# Nanobody mutations against a Bacteroidales HD domain-containing protein

Target, an HD domain-containing protein from Bacteroidales: MTRQDYEAYLERYAEKIEIIRQQAHELHQSVNQIYGDGLPYGYHLDMVVQGVCDYGHLVCAKEDDVLPLFFGSYYHDSIEDARLTYNDVMHVARNLLTEEQALMATEIVYALTNDKGRTRAERAGEKYYAGIRETPYAPFVKLCDRLANTTYSCSAMDSDNTRMKEVYKQEMGHFLQSINAKSDDVRLAVPHEVVLKIAECVIGDIEREERDGTAWWLE

Starting nanobody (VHH): QVQLVESGGGLVQPGGSLRLSCAASGFSFSESAMTWVRQAPGKGPEWIATIYKSGNAFYDDSTKGRFTISRDNAKNTLYLQMTSLKPEDTALYYCAKIRYYDLRGSEDSIQYRGPGTQVTVSS

Folding the sequences together gives this model.
Amino acid sequence: MTRQDYEAYLERYAEKIEIIRQQAHELHQSVNQIYGDGLPYGYHLDMVVQGVCDYGHLVCAKEDDVLPLFFGSYYHDSIEDARLTYNDVMHVARNLLTEEQALMATEIVYALTNDKGRTRAERAGEKYYAGIRETPYAPFVKLCDRLANTTYSCSAMDSDNTRMKEVYKQEMGHFLQSINAKSDDVRLAVPHEVVLKIAECVIGDIEREERDGTAWWLE
Amino acid sequence: QVQLVESGGGLVQPGGSLRLSCAASGFSFSESAMTWVRQAPGKGPEWIATIYKSGNAFYDDSTKGRFTISRDNAKNTLYLQMTSLKPEDTALYYCAKIRYYDLRGSEDSIQYRGPGTQVTVSS
């Protein structure tokens, strides 16, 4: 959709989005989850959703998808980290969204849950990413999660920023290939604008590294 | 023709209280989400609280429990009641109408803002 239409919807749904935010913050606070060097986990969620505010117009197909996109983004770690089940997420979503919207939101959260056999890492890893590639908006939310983590790693607030910055840089090619559905469905897009934003953080000299082929995933 | 004019700032001792007001004109105040933002010298803008047309209010964690946002639609006026003030609350406080949902309070997301009122908390 256009940026102007998206901004109108962000204005229209701002109160519901804030309710979703407060509920997600309280959920992760209730399990004492922290982010980085002692920040509340809500700090991470806010960084992820800021990416959804900035870039969601590039993937959002219609007005009715705005609230599921924000719910899925705020709740994306609720099953993995805050002990909710699929049915728990669906129940919470129904209180704020229509049945169809609640299903879409819950499917985003489920696709982003990596609980499928860390003991069988390679197969579980491919099954995880296949689920993301099949789920509308899941590739985009995962990309915003990476943007948030790389932004934090490049900030003065992350005491381990040099090591994690290099880790994200080395992983980036495989990561982008893993979430790319190679589909004409805009809801499965991995917007290049977000990839470039991550690159500004993790790559010091973009022109040199493109020329040398060490950042092939920017192309 | 849009105007937002803050008042009620001043010098106050730590632990003190202040009530800020923001008089609004030139737009449909009752249909708008309204927010308070503060900016200390050498720092970026910091979101404090937003109140929606429903009357529901949401707060940043740093001021939650000490600050209360409210509105009077009949008077087109936004309020911020501040209590238990600390030296770190020293800043220029301004009211704003938000254009769209945005967590960092960027200039792009703010449709209208006032010139602000100075709050200084010092012993």

The site was a helical surface on which acidic side chains lay beside hydrophobic ones. Residues are numbered sequentially along each chain. From the nanobody's CDR2, Y52 and F58 lay against the target helix carrying E15 and E18, while S54 and N56 hydrogen-bonded to E15. From CDR3, K97 formed a salt bridge with target E11, Y100 rested on target E7 and L10, and Y101 occupied a largely hydrophobic patch around target A14 and I17. Binder D102 and L103 reached target Q50.

All structures and effects on binding described here were computed, and none was measured. Each variant was made from, and compared with, the working design, meaning the best design up to that point.

## F58→N

F58→N was predicted to be strongly damaging. The phenyl ring had covered target E18, I19 and Q22, and with asparagine the nanobody could not be placed reliably. A small amide probably could not replace the ring's nonpolar contact with I19 and the carbon stems of its neighbours.

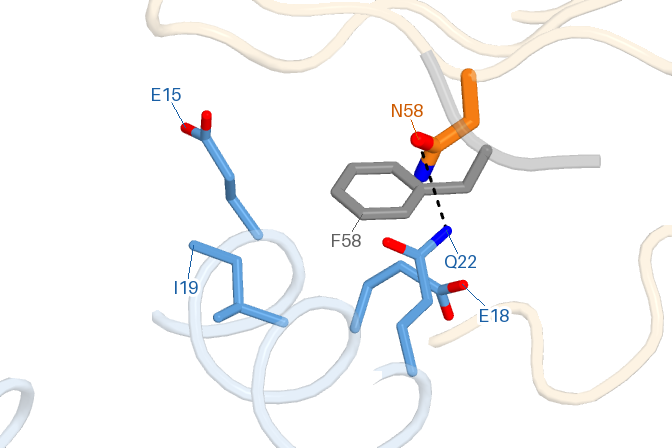
Binder F58→N is shown with the old side chain in gray, the new one in orange, and target E15, E18, I19 and Q22 in blue. Dashes in these pictures mark polar contacts in a single prediction; the text goes by what most predictions agree on, which may be fewer bonds.

## L103→D

The prediction for L103→D was also severely damaging. Leucine had rested against target D46 and V49, with its backbone hydrogen-bonded to Q50. No dependable pose emerged for aspartate, whose charge would likely repel target D46 and suit the nonpolar V49 poorly.

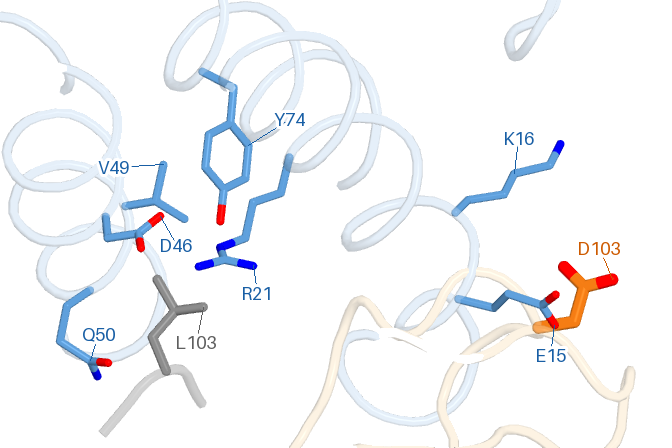
L103→D is overlaid on the earlier pose, with target residues including D46, V49 and Q50.

## Y52→R + Y101→W

Together, Y52→R + Y101→W were predicted to be highly damaging. Binder Y52 had lain across target A14, E15 and E18. Binder Y101 had nestled among target L10, A14, I17, E18, C53 and F70, hydrogen-bonding to E18 and Y74. The variant had no convincing placement. Tryptophan may have been too bulky, although its effect could not be separated from the arginine's.

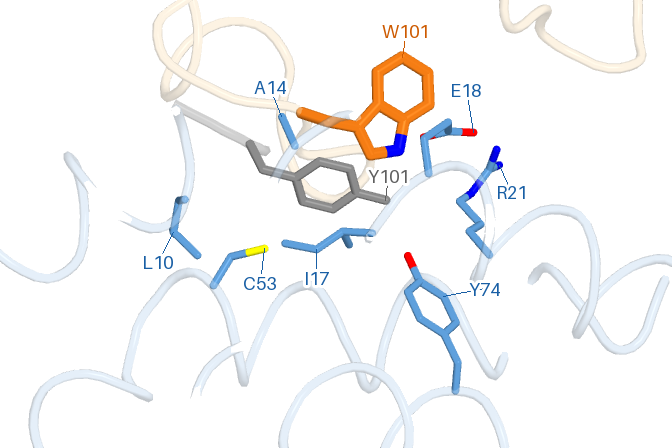
Y101→W is laid onto the earlier pose among target L10, A14, I17, E18, C53 and Y74.

## F58→R + Y101→P

F58→R + Y101→P came out as damaging in the prediction. The pair removed aromatic rings that had both contacted target E18, and the binding geometry became uncertain. Arginine's charge evidently did not rescue the variant on this acidic surface, and proline may also have distorted CDR3.

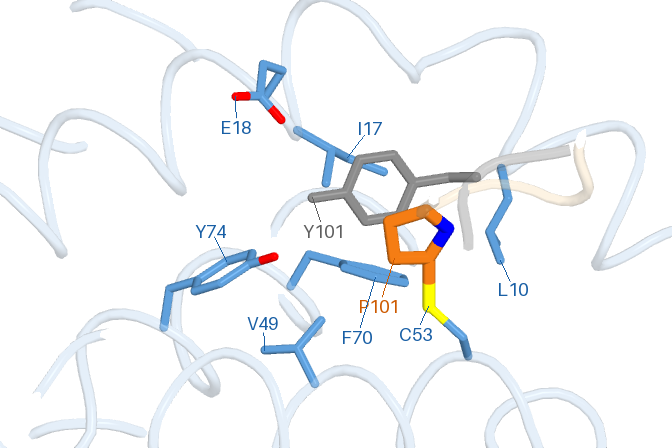
Y101→P appears with target L10, I17, E18, C53, F70 and Y74.

## Y101→D

On its own, Y101→D was predicted to be very damaging. No reliable complex was obtained. Aspartate was probably too short and polar to fill the tyrosine's hydrophobic patch, and it would put a negative charge near target E18, formerly a hydrogen-bond partner.

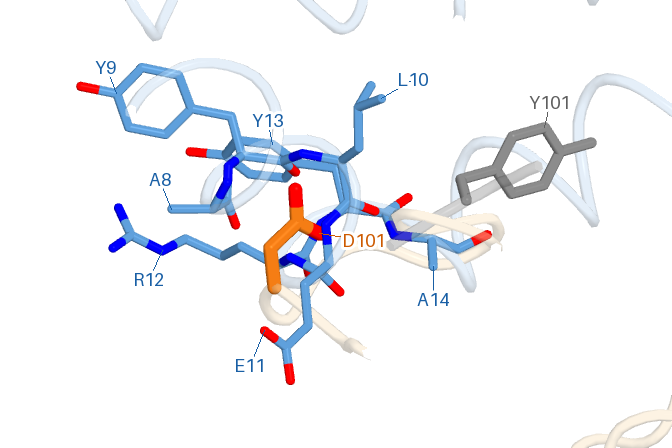
Y101→D is superimposed on the earlier pose beside target A8 through A14.

## R99→A + Y101→H

A damaging effect was predicted for R99→A + Y101→H. Binder R99 had only brushed target E7 and E11, and alanine made no consistent contact. Histidine merely grazed target L10 and C53, without the tyrosine's hydrogen bonds. Binder R104 gained contact with target D46, but this did not compensate. The loss at position 101 seemed the likelier cause, though neither mutation was tested alone.

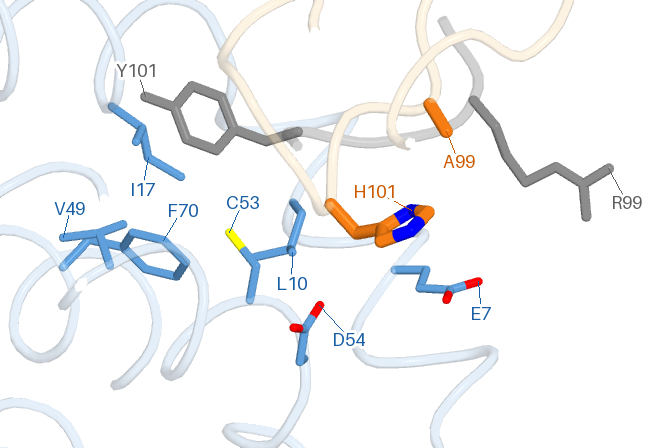
R99→A + Y101→H are shown with target residues including E7, L10, I17 and C53.

## Y52→F + Y101→F

Y52→F + Y101→F was predicted to be tolerated, performing about as well as the working design, and was not carried forward. Binder F52 kept the contacts with target A14, E15 and E18. Binder F101 retained packing only on A14 and E18 and lost the hydrogen bonds, while binder N56 no longer packed against target E15. That these losses cost so little suggested that the rings mattered more than their hydroxyls.

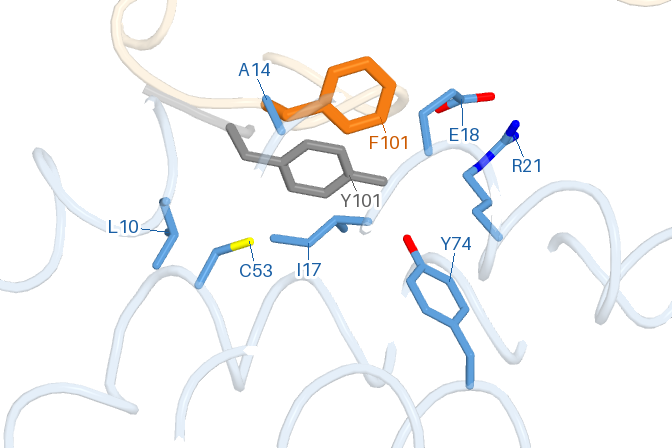
Y101→F is drawn with target L10, A14, I17, E18, C53 and Y74.

## S54→D + L103→D

The combination S54→D + L103→D was predicted to be severely damaging. Binder S54 had hydrogen-bonded to target E15, so the mutations would set carboxylates beside both E15 and D46 of the target. No trustworthy pose resulted. Because L103→D had already been very damaging alone, the contribution of S54→D remained unknown.

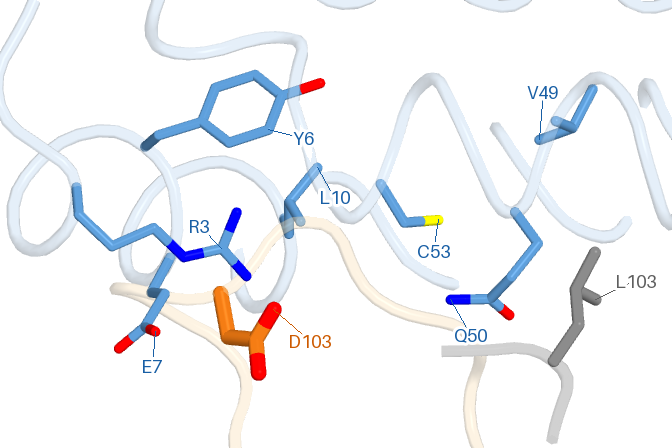
L103→D is placed on the earlier pose, with target residues including L10, V49, Q50 and C53.

## Y52→R + D102→L

Y52→R + D102→L was strongly damaging in the prediction. It removed the binder ring over target A14, E15 and E18, along with the aspartate that bonded to target Q50, and left the pose unresolved. Both variants containing Y52→R fared badly, hinting that a ring was preferred there, but each carried a second mutation.

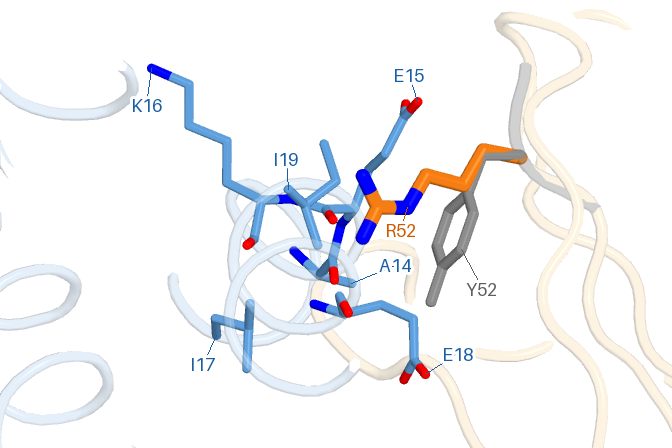
Y52→R is overlaid on the earlier pose next to target A14 through I19.

## L103→P

L103→P was predicted to be highly advantageous and entered the working design. Proline kept leucine's contacts with target D46 and V49 and packed against Q50 in place of the backbone hydrogen bond. Its ring restricts the backbone, so it may have held CDR3 in a fitting shape while still offering V49 a nonpolar surface. The contacts alone did not explain so large a gain.

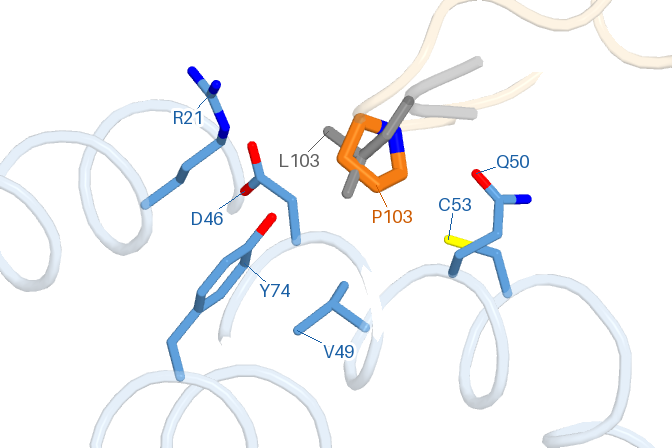
L103→P is shown with target R21, D46, V49, Q50, C53 and Y74.

## R104→P + D108→W

Adding R104→P + D108→W was predicted to be advantageous, and both mutations were kept. Arginine had only skimmed target Q50, whereas proline settled against target R21. Binder D108 had lacked a stable contact, and tryptophan just reached Q50. Binder Y100 also gained packing on target E11. Further loop stiffening, or removal of a positive charge near R21, could have helped, but neither mutation could be credited separately.

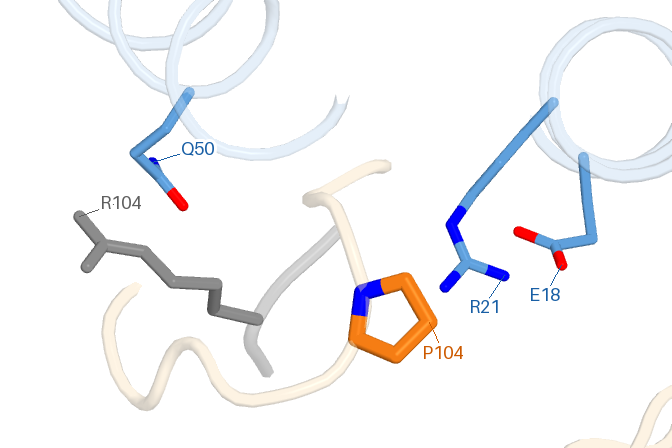
R104→P appears beside target E18, R21 and Q50.

## N56→Y + Y100→D

For N56→Y + Y100→D, the predicted effect was very damaging. Binder N56 had hydrogen-bonded to target E15, and Y100 had covered target E7, L10 and E11. The variant could not be positioned with confidence. Aspartate would plausibly be repelled by E7 and E11, and the larger tyrosine may have crowded E15.

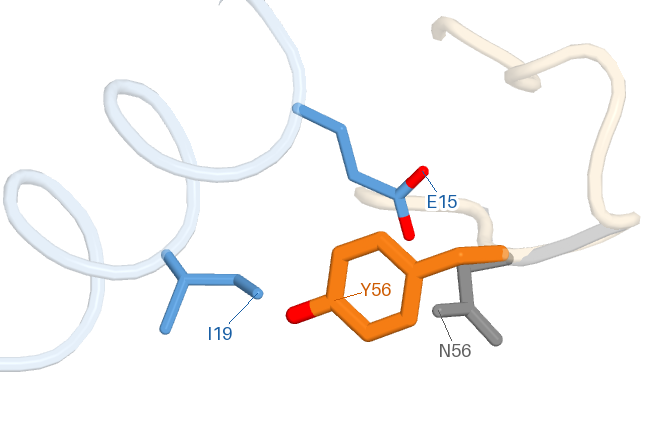
N56→Y is laid onto the earlier pose near target E15 and I19.

## D102→V

D102→V was predicted to be advantageous and joined the working design. Aspartate had hydrogen-bonded to target Q50 but sat close to the like charge of target D54. Valine instead packed against target C53, while binder Y101 lost contact with target F70. Relief of repulsion and the new nonpolar contact probably outweighed the losses.

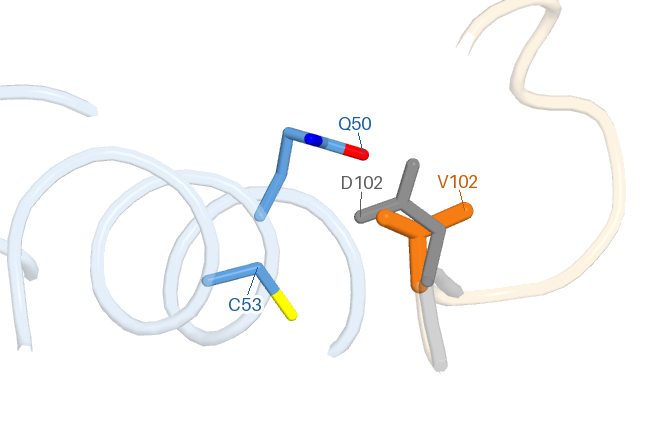
D102→V is drawn with target Q50 and C53.

## Y100→N

The single mutation Y100→N was predicted to be damaging. In the working design, the tyrosine now hydrogen-bonded to target R3 as well as covering E7, L10 and E11. Asparagine kept those packing partners but lost the bond, and binder Y101 regained contact with target C53 and F70. The tyrosine's reach and broad face appeared to be worth more than that recovery.

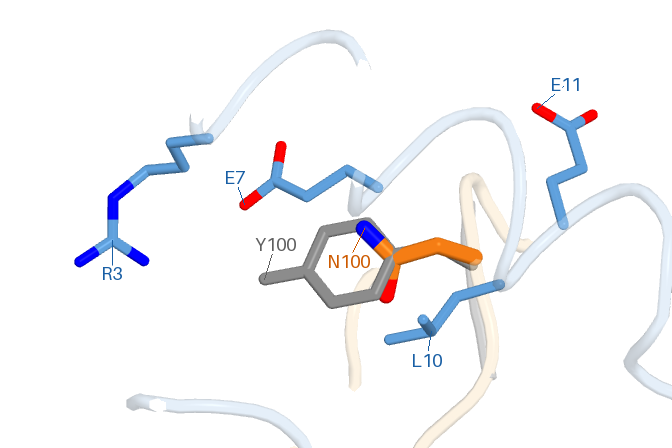
Y100→N is shown with target R3, E7, L10 and E11.

## Y100→F + Y101→W

Y100→F + Y101→W was predicted to be heavily damaging. The pose shifted, and binder F100, without the bond to target R3, moved onto target L10, A14, I17 and C53, largely the patch Y101 had held. Binder W101 only grazed target E18, losing the hydrogen bonds to E18, Y74 and the L10 backbone. Binder P103 left target D46 and V49 for R21, and binder N56 lost its packing on target E15. New contacts from binder R99 and W108 to target E11 and E7, respectively, did not make up for this. As before, tryptophan seemed too large for position 101, though it was never tested alone.

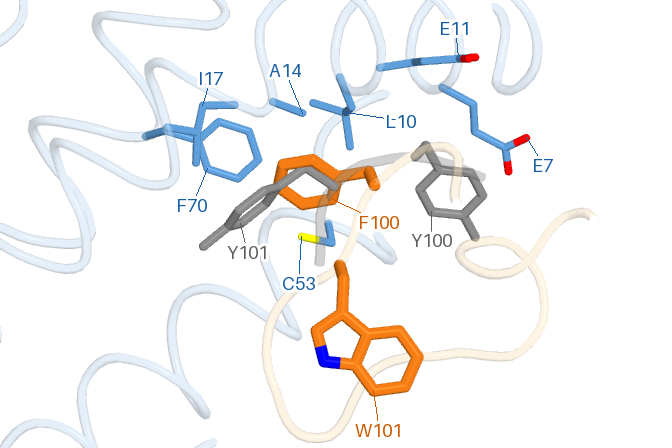
Y100→F + Y101→W appear with target E7, L10, E11, A14, I17, C53 and F70.

## D102→V + L103→P + R104→P + D108→W

The best design overall carried D102→V + L103→P + R104→P + D108→W. It was predicted to be far better than the starting nanobody, with a confidently modelled interface.

Final sequence: QVQLVESGGGLVQPGGSLRLSCAASGFSFSESAMTWVRQAPGKGPEWIATIYKSGNAFYDDSTKGRFTISRDNAKNTLYLQMTSLKPEDTALYYCAKIRYYVPPGSEWSIQYRGPGTQVTVSS

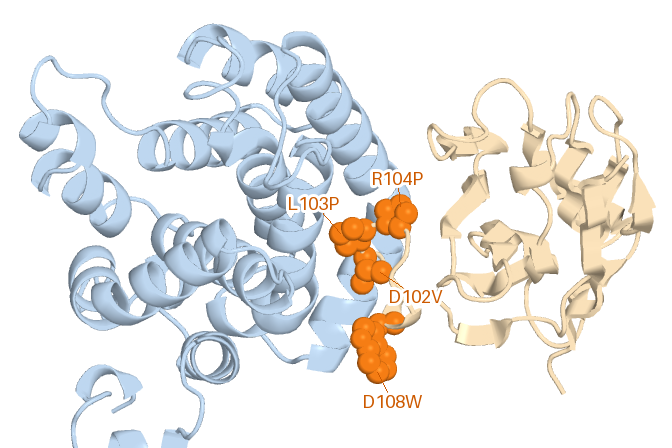
The final complex is shown with the target in pale blue, the binder in pale orange, and the side chains that differ from the start as orange spheres.

## What the predictions favored

The predictions favored aromatic rings at binder positions 52, 58, 100 and 101, lying along the target's helical surface from E7 to Q22. Phenylalanine was tolerated at 52 and 101 together, while tyrosine at 100 could reach target R3. The small polar binder residues S54 and N56 supplied hydrogen bonds to target E15.

The gains came in CDR3, with compact nonpolar residues: valine at 102 against target C53, proline at 103 against target D46, V49 and Q50, and proline at 104 against target E18 and R21. The last arrived with W108, whose own role remained unclear.

The predictions argued against shrinking the rings to small polar side chains and against placing aspartate near the target's acidic residues, most clearly at binder positions 101 and 103. Tryptophan at 101 and arginine at 52 or 58 also looked unfavorable, though only paired mutations supported this. Despite its acidity, the site appeared to reward well-fitted nonpolar packing more than added positive charge.